# Designing a minibinder for a retrotransposon gag domain-containing protein

The target is a retrotransposon gag domain-containing protein from Austropuccinia psidii MF-1.

Target sequence: MKAPDSFDGNKAYKLRGFIQSCQLIFQNDPANFFSDRNKVLYSTSFLTGRARKLIEPSCLLNNWQLFETQLFTLFGDHNEARKAEQELDNLRMKESGHVSFYIADFRSLMSIIGDWGERAYIHVYRRGLESRLLEQLASYPGSFDSLQELMDITFESDTRYHERQKEKGSHQEKKPPISGSNSSKPPQSSSSKKPYHRKNKKGKNS

Starting binder sequence: SLARRIGRYLRVVRSQGLSQDDAVAHIVHNYRALAKADGKSVEEIRRLGQPYAERYLPPEVVRRVNEELAQ

Backbone model:
């Protein structure tokens, strides 16, 4: 497994790649990286120059998400934020995926983007949902003033949908591997990639 | 802009569900580091972040951050 290149804080465009390399290392060695402390210590060991001087790991050791966000706050630039905005604008649920992966990807991009305000995030979040979730939202009374409330509702709906699909007899025993950036604080805006479980079938044909 | 970067950071702090003590410690640390990174005074960083801090954080946390940075 290749160690990350060092990050000195002088080239903002290298920051996402550095974080991604660290996260791949965590994913491939979960016994060593079950804690955010070990993740922060490992990543800090590859900080050099300006980055090393500005990061004080003692304050961040228990929270990978804050460590990651602080790096983007200190060393990110406008171009990386704009790229993340375009990615968020294009983010969609795919296949019969679990909304939890969409939520994780959405939150990861929010951690890079400047503050848009709640209404803009709600608009973009809704646009990326599968139609089955949009139809269920259309039957909800009232509107949503909180992105967290909207995410919670879609997560509950998606969970019930997948439970019904499992009861209807899916026998696909493929366990998707966990990959990508969601090896840190999963409930925050971090994300991980994993293949989705099939859904939306009656179970069996007899 | 610098103010938007601070706002993004503070939004993330809110999402972590930290105790008030931990939130204050993280924000004070971030503001001091950001002041050094951008060559600005800590007070200037605090002023830029104040509208976002008021938007995202409990008033007690905002007050304590301001007190800590004034020392």
């Amino acid at each position: 497994m290749k160690a990350p290149d060092s990050f000195d804080g002088n080239k903002a465009y290298k920051l996402r790649g550095f974080i991604q390399s660290c996260q791949l290392i965590f994913q491939n060695d979960p016994a060593n990286f079950f804690s955010d402390r070990n993740k922060v210590l490992y990543s800090t060991s590859f900080l050099t120059g300006r980055a090393r001087k500005l990061i004080e790991p003692s304050c961040l050791l228990n929270n990978w998400q804050l460590f990651e966000t602080q790096l983007f706050t200190l060393f990110g630039d406008h171009n990386e934020a704009r790229k993340a905005e375009q990615e968020l604008d294009n983010l969609r649920m795919k296949e019969s995926g679990h909304v939890s992966f969409y939520i994780a990807d959405f939150r990861s991009l929010m951690s890079i983007i400047g503050d848009w305000g709640e209404r803009a995030y709600i608009h973009v979040y809704r646009r990326g949902l599968e139609s089955r979730l949009l139809e269920q939202l259309a039957s909800y009374p009232g509107s949503f003033d909180s992105l967290q409330e909207l995410m919670d509702i879609t997560f509950e709906s998606d969970t019930r949908y997948h439970e019904r699909q499992k009861e209807k007899g899916s026998h696909q025993e493929k366990k998707p591997p966990i990959s990508g950036s969601n090896s840190s604080k999963p409930p925050q805006s971090s994300s991980s990639k994993k293949p989705y479980h099939r859904k939306n079938k009656k179970g069996k044909n007899s | 802009s610098l103010a938007r970067r601070i706002g993004r950071y503070l939004r993330v702090v809110r999402s972590q569900g930290l105790s008030q003590d931990d939130a204050v410690a993280h924000i004070v640390h971030n503001y001091r580091a950001l002041a050094k990174a951008d060559g600005k005074s800590v007070e200037e960083i605090r002023r830029l972040g104040q509208p976002y801090a008021e938007r995202y954080l409990p008033p007690e946390v905002v007050r304590r951050v301001n007190e800590e940075l004034a020392q």

Every structure and outcome here is a computed prediction, with no binding measurement behind it.

## The binder's second helix

Problem: Binder A33, in helix 2, rests against target L74. What happens on changing A to H at position 33?

Solution: The replacement is predicted to be strongly deleterious, and the starting design remains the incumbent, the best so far. The mutant has no reliable bound arrangement, perhaps because a ring cannot fit where a methyl group sat.

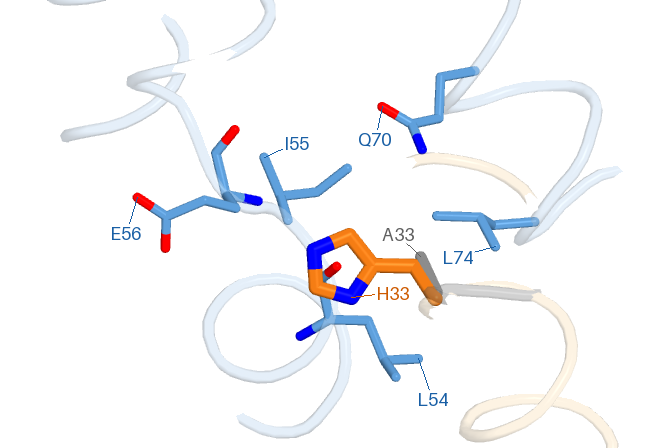
A to H at position 33, overlaid on the earlier pose near target L54, I55, E56, Q70 and L74, with the old side chain gray, the new one orange and target residues blue. Only one of the repeated predictions is pictured each time, with dashes for its possible hydrogen bonds; the text goes by what most predictions agree on, which may be fewer bonds.

Problem: Binder N30, in the same helix, only grazes target Q70 and T73. How does N to L at position 30 fare?

Solution: It is computed to be favorable and becomes the incumbent. L30 settles against both residues, and binder Y9 gains contact with target L66 and Q70, although binder R4 and R8 lose some contacts. Leucine probably covers the nonpolar parts of this patch better than a polar amide does.

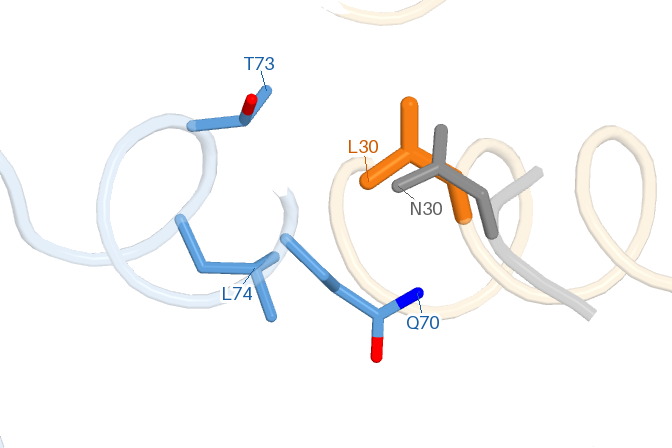
N to L at position 30, with target Q70, T73 and L74.

## Around the target's L66 and L74

Problem: Binder V13, in helix 1, touches target L66. What does V to W at position 13 do?

Solution: This mutant is computed to be unfavorable and is dropped. W13 still meets L66, but binder H26 loses that contact, and binder L30 trades target Q70 for L74. The bulky ring may displace its neighbors.

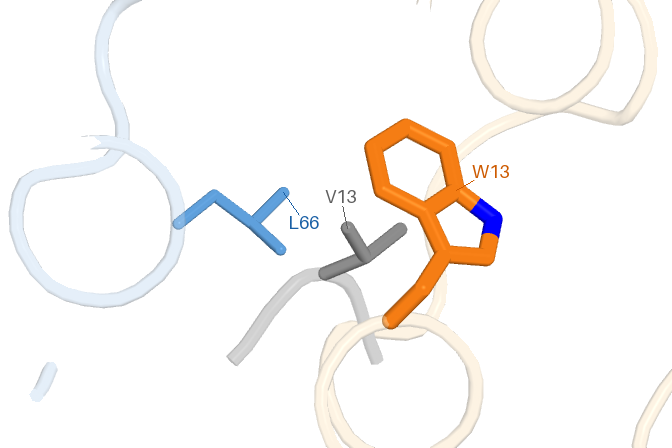
V to W at position 13, with target L66.

Problem: Binder L34, in helix 2, lies against target T73 and L74. What follows from L to D at position 34?

Solution: The predicted effect is severely deleterious, so the incumbent stays. No dependable complex emerges. Aspartate probably both removes hydrophobic contact and puts a charge where it has no partner.

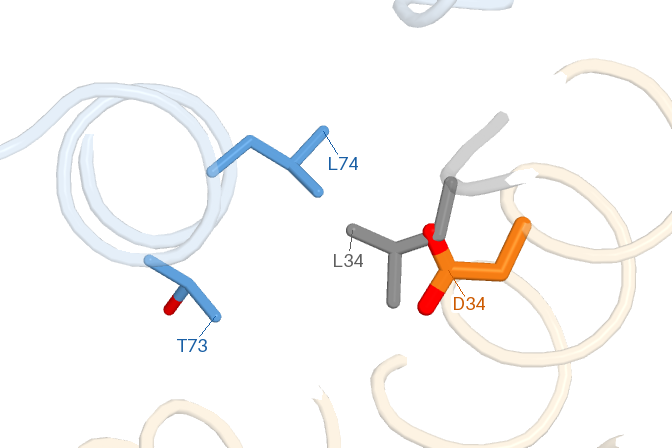
L to D at position 34, with target T73 and L74.

Problem: Binder V13 still contacts target L66. How does V to I at position 13 compare?

Solution: Isoleucine is predicted to be deleterious, and valine stays. The L66 contact survives, but binder Q16 parts from target Q65, and binder L30 from target Q70. Together with the tryptophan result, this suggests little spare room here.

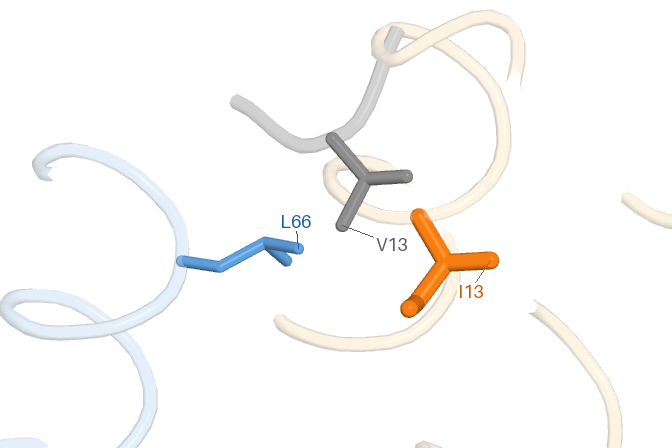
V to I at position 13, with target L66.

Problem: Binder Q16, in helix 1, hydrogen-bonds to target N63 and Q65 and touches L66. What is the effect of Q to K at position 16?

Solution: The replacement is computed to be unfavorable and is not kept. K16 reaches the same residues but loses the hydrogen bond to N63. An amide can both donate and accept hydrogen bonds, which may suit these partners better than lysine, which only donates.

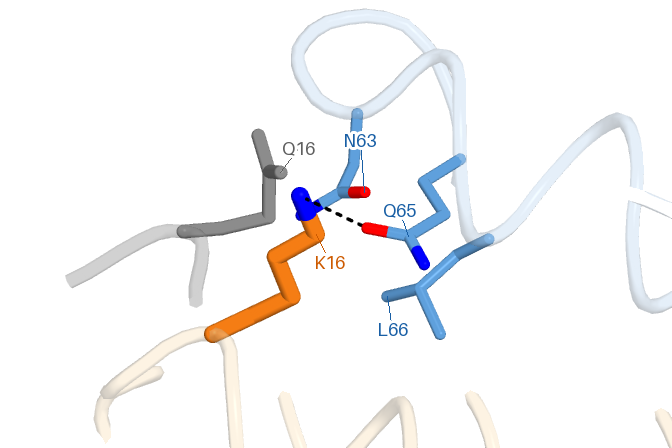
Q to K at position 16, with target N63, Q65 and L66.

## Near the target's C59 and I113

Problem: Binder H29, in helix 2, leans on target E56 and C59. What comes of H to S at position 29?

Solution: The mutant is predicted to be neutral, leaving the incumbent in place. S29 merely brushes target E56, C59, L60 and Q70, so the ring's contacts seem to contribute little.

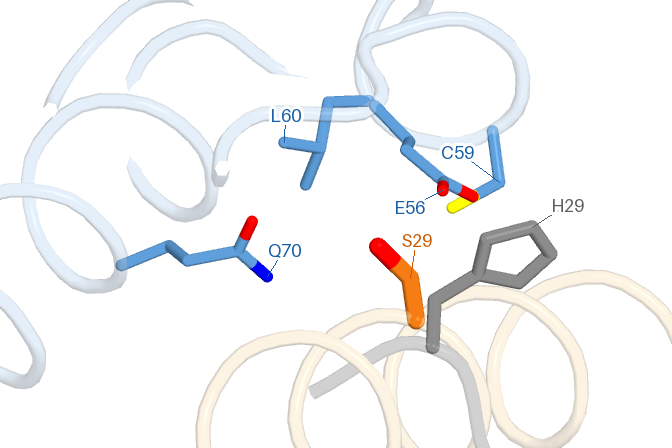
H to S at position 29, with target E56, C59, L60 and Q70.

Problem: Binder R8, in helix 1, makes only faint contact with target F72, I113, G114 and D115. What does R to K at position 8 bring?

Solution: The predicted effect is neutral, and arginine stays. K8 skims target A81 and I113. Both side chains are positive and loosely engaged, which may explain the indifference.

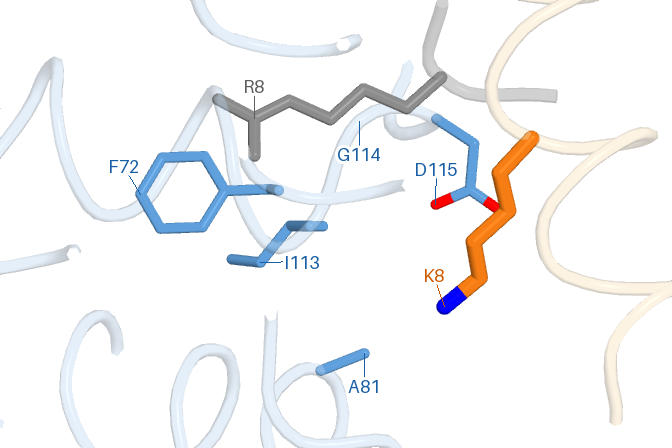
R to K at position 8, with target F72, A81, I113, G114 and D115.

Problem: Binder R14, in helix 1, has no lasting target contact, while binder H29 meets target E56 and C59. What happens with R to K at position 14 plus H to N at position 29?

Solution: Together they are predicted to be neutral, and neither is kept. K14 also lacks a steady partner, and N29 retains only C59. Position 29 again appears tolerant, though these replacements are not tested separately.

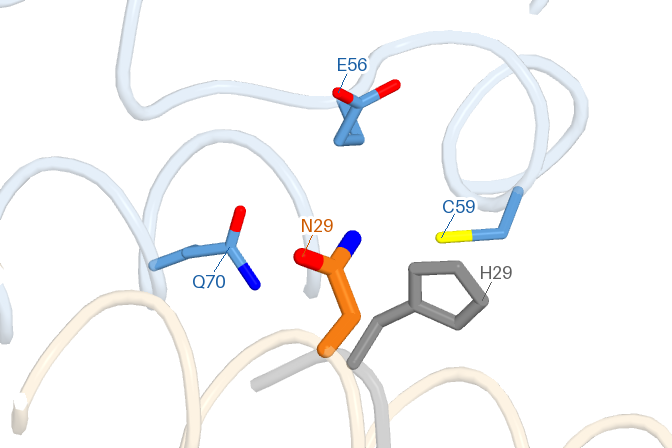
H to N at position 29, with target E56, C59 and Q70.

## Along the target's L60 to L74 stretch

Problem: Binder L30 sits against target Q70 and T73. How does L to K at position 30 fare?

Solution: It is computed to be highly unfavorable and is discarded. The mutant finds no convincing placement on the target. Burying a charge in this snug, uncharged patch is probably costly.

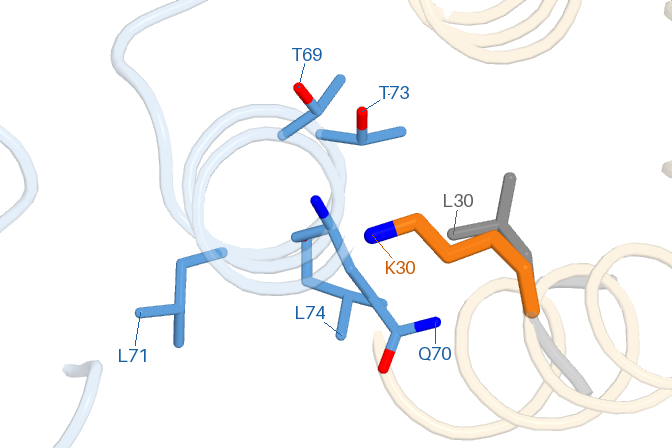
L to K at position 30, overlaid on the earlier pose near target T69, Q70, L71, T73 and L74.

Problem: Binder A3, in helix 1, has no steady target contact. Binder H26, in helix 2, hydrogen-bonds to the backbone of target C59 and touches L60 and L66. What results from A to E at position 3 with H to Y at position 26?

Solution: The pair is predicted to be beneficial, and both enter the incumbent. E3 has no steady partner either. Y26 keeps the leucine contacts and hydrogen-bonds to the target backbone at L60, N62 and N63, while its own backbone bonds to target Q70. Binder Y9 gains hydrogen bonds to target Q70 and the L66 backbone, though binder V12 and Q16 lose contact with target Q65. Tyrosine's longer reach could explain the gain, but neither replacement is tested alone.

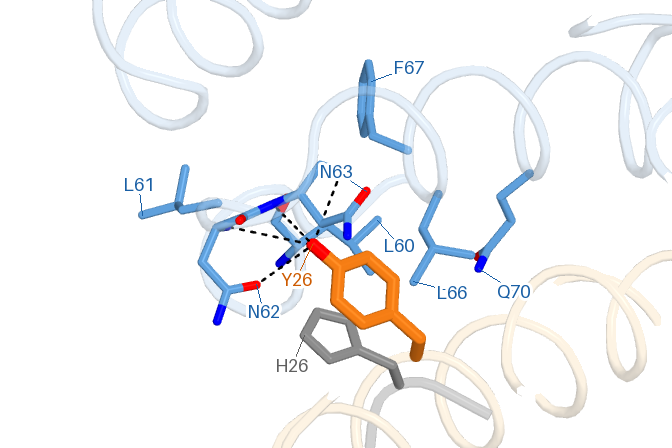
H to Y at position 26, with target L60, L61, N62, N63, L66, F67 and Q70.

Problem: Binder Y9, in helix 1, lies across target L66, T69 and Q70, hydrogen-bonding to Q70 and the L66 backbone. What does Y to F at position 9 do?

Solution: The mutant is computed to be unfavorable, so tyrosine remains. F9 keeps the ring contacts but forms neither hydrogen bond, and binder Y26 and L30 lose hydrogen bonds too. The hydroxyl appears to help organize this network.

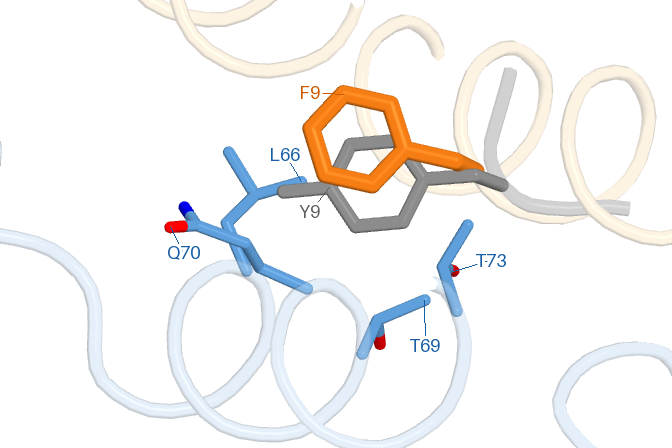
Y to F at position 9, with target L66, T69, Q70 and T73.

Problem: Binder L18, in the loop between helices 1 and 2, touches target L66. What follows from L to V at position 18?

Solution: Valine is predicted to be beneficial, giving a new incumbent. V18 contacts target N63 as well as L66. Binder R4 gains salt bridges to target E85 and D115, while binder Q16 loses its hydrogen bond to target Q65. The shorter side chain may let the loop sit closer, though local contacts do not explain the distant salt bridges.

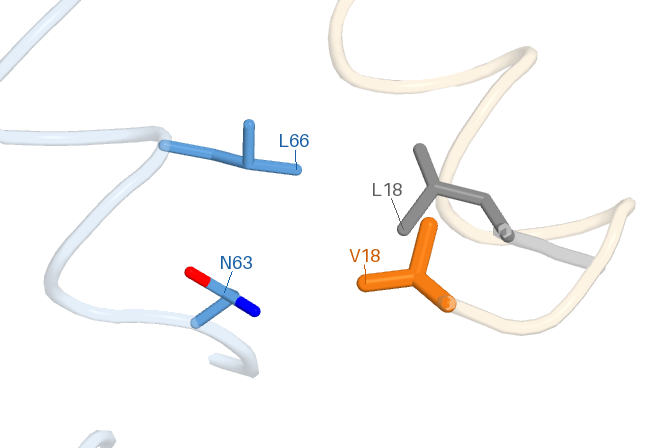
L to V at position 18, with target N63 and L66.

Problem: Binder L30 now touches target Q70, T73 and L74, with a backbone hydrogen bond to Q70. What happens with L to N at position 30, restoring the original residue?

Solution: The reversal is predicted to be strongly deleterious, and leucine stays. N30 hydrogen-bonds to Q70 but loses T73 and L74, and binder Y9 loses its hydrogen bonds. Every replacement tried here points to a preference for nonpolar contact.

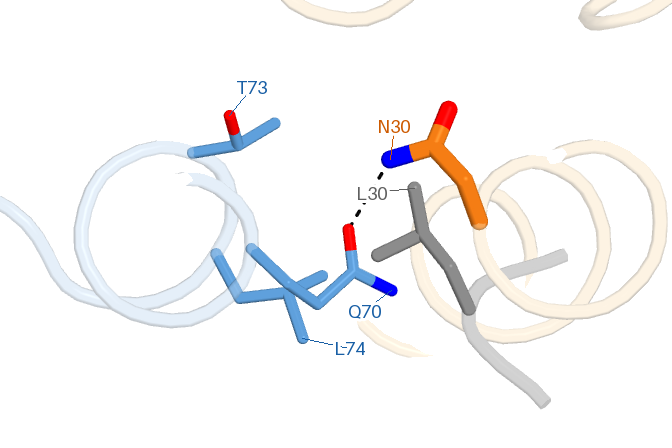
L to N at position 30, with target Q70, T73 and L74.

Problem: Binder Y9 still spans target L66, T69 and Q70 with its hydrogen bonds intact. What is the effect of Y to A at position 9?

Solution: Alanine is computed to be unfavorable and is not adopted. It only grazes target T69 and T73, and the binder shifts, separating its V18 from target N63 and L66 and its R4 from target E85. Tyrosine probably helps hold the binder's orientation.

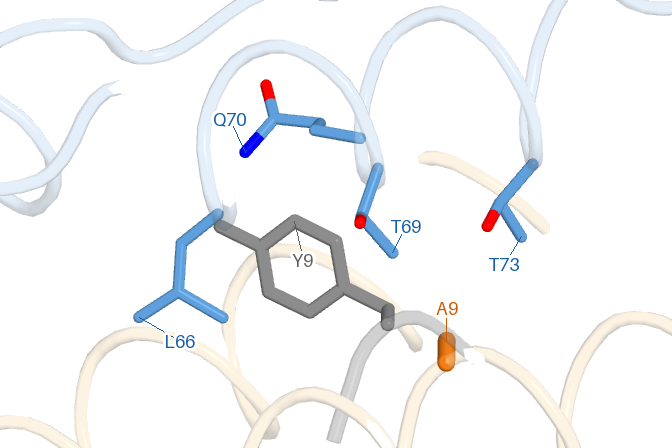
Y to A at position 9, with target L66, T69, Q70 and T73.

## The whole interface

The best design overall carries A to E at position 3, L to V at position 18, H to Y at position 26 and N to L at position 30. It is computed to be far more favorable than the start, with a confidently predicted interface.

Final binder sequence: SLERRIGRYLRVVRSQGVSQDDAVAYIVHLYRALAKADGKSVEEIRRLGQPYAERYLPPEVVRRVNEELAQ

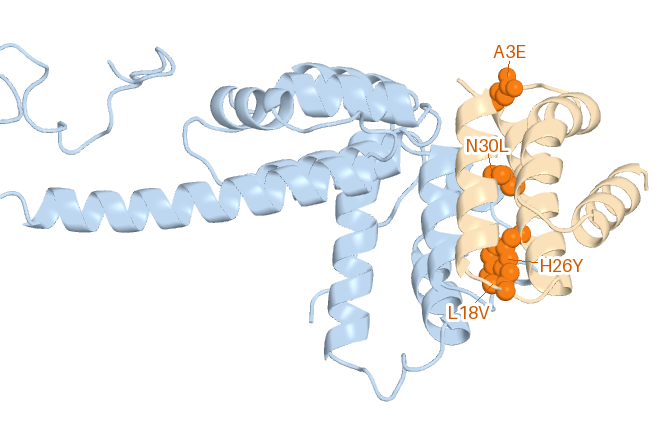
The final complex, with the target pale blue, the binder pale orange and side chains that differ from the start as orange spheres.

The predictions favor nonpolar cover over target T73 and L74, supplied by leucines at binder positions 30 and 34 beside a small alanine at 33. Around target L66, they favor compact valines at binder positions 13 and 18. Hydrogen bonds complete the site: binder Y9 reaches target Q70 and the L66 backbone, and binder Q16 reaches target N63. Binder Y26 bonds to the target's L60 to N63 loop, though its benefit is seen only alongside E3.

Binder positions 8, 14 and 29 appear tolerant of the replacements tried. The predictions argue against charge at 30 or 34, asparagine at 30, extra bulk at 13 or 33, lysine at 16, and losing the tyrosine hydroxyl at 9.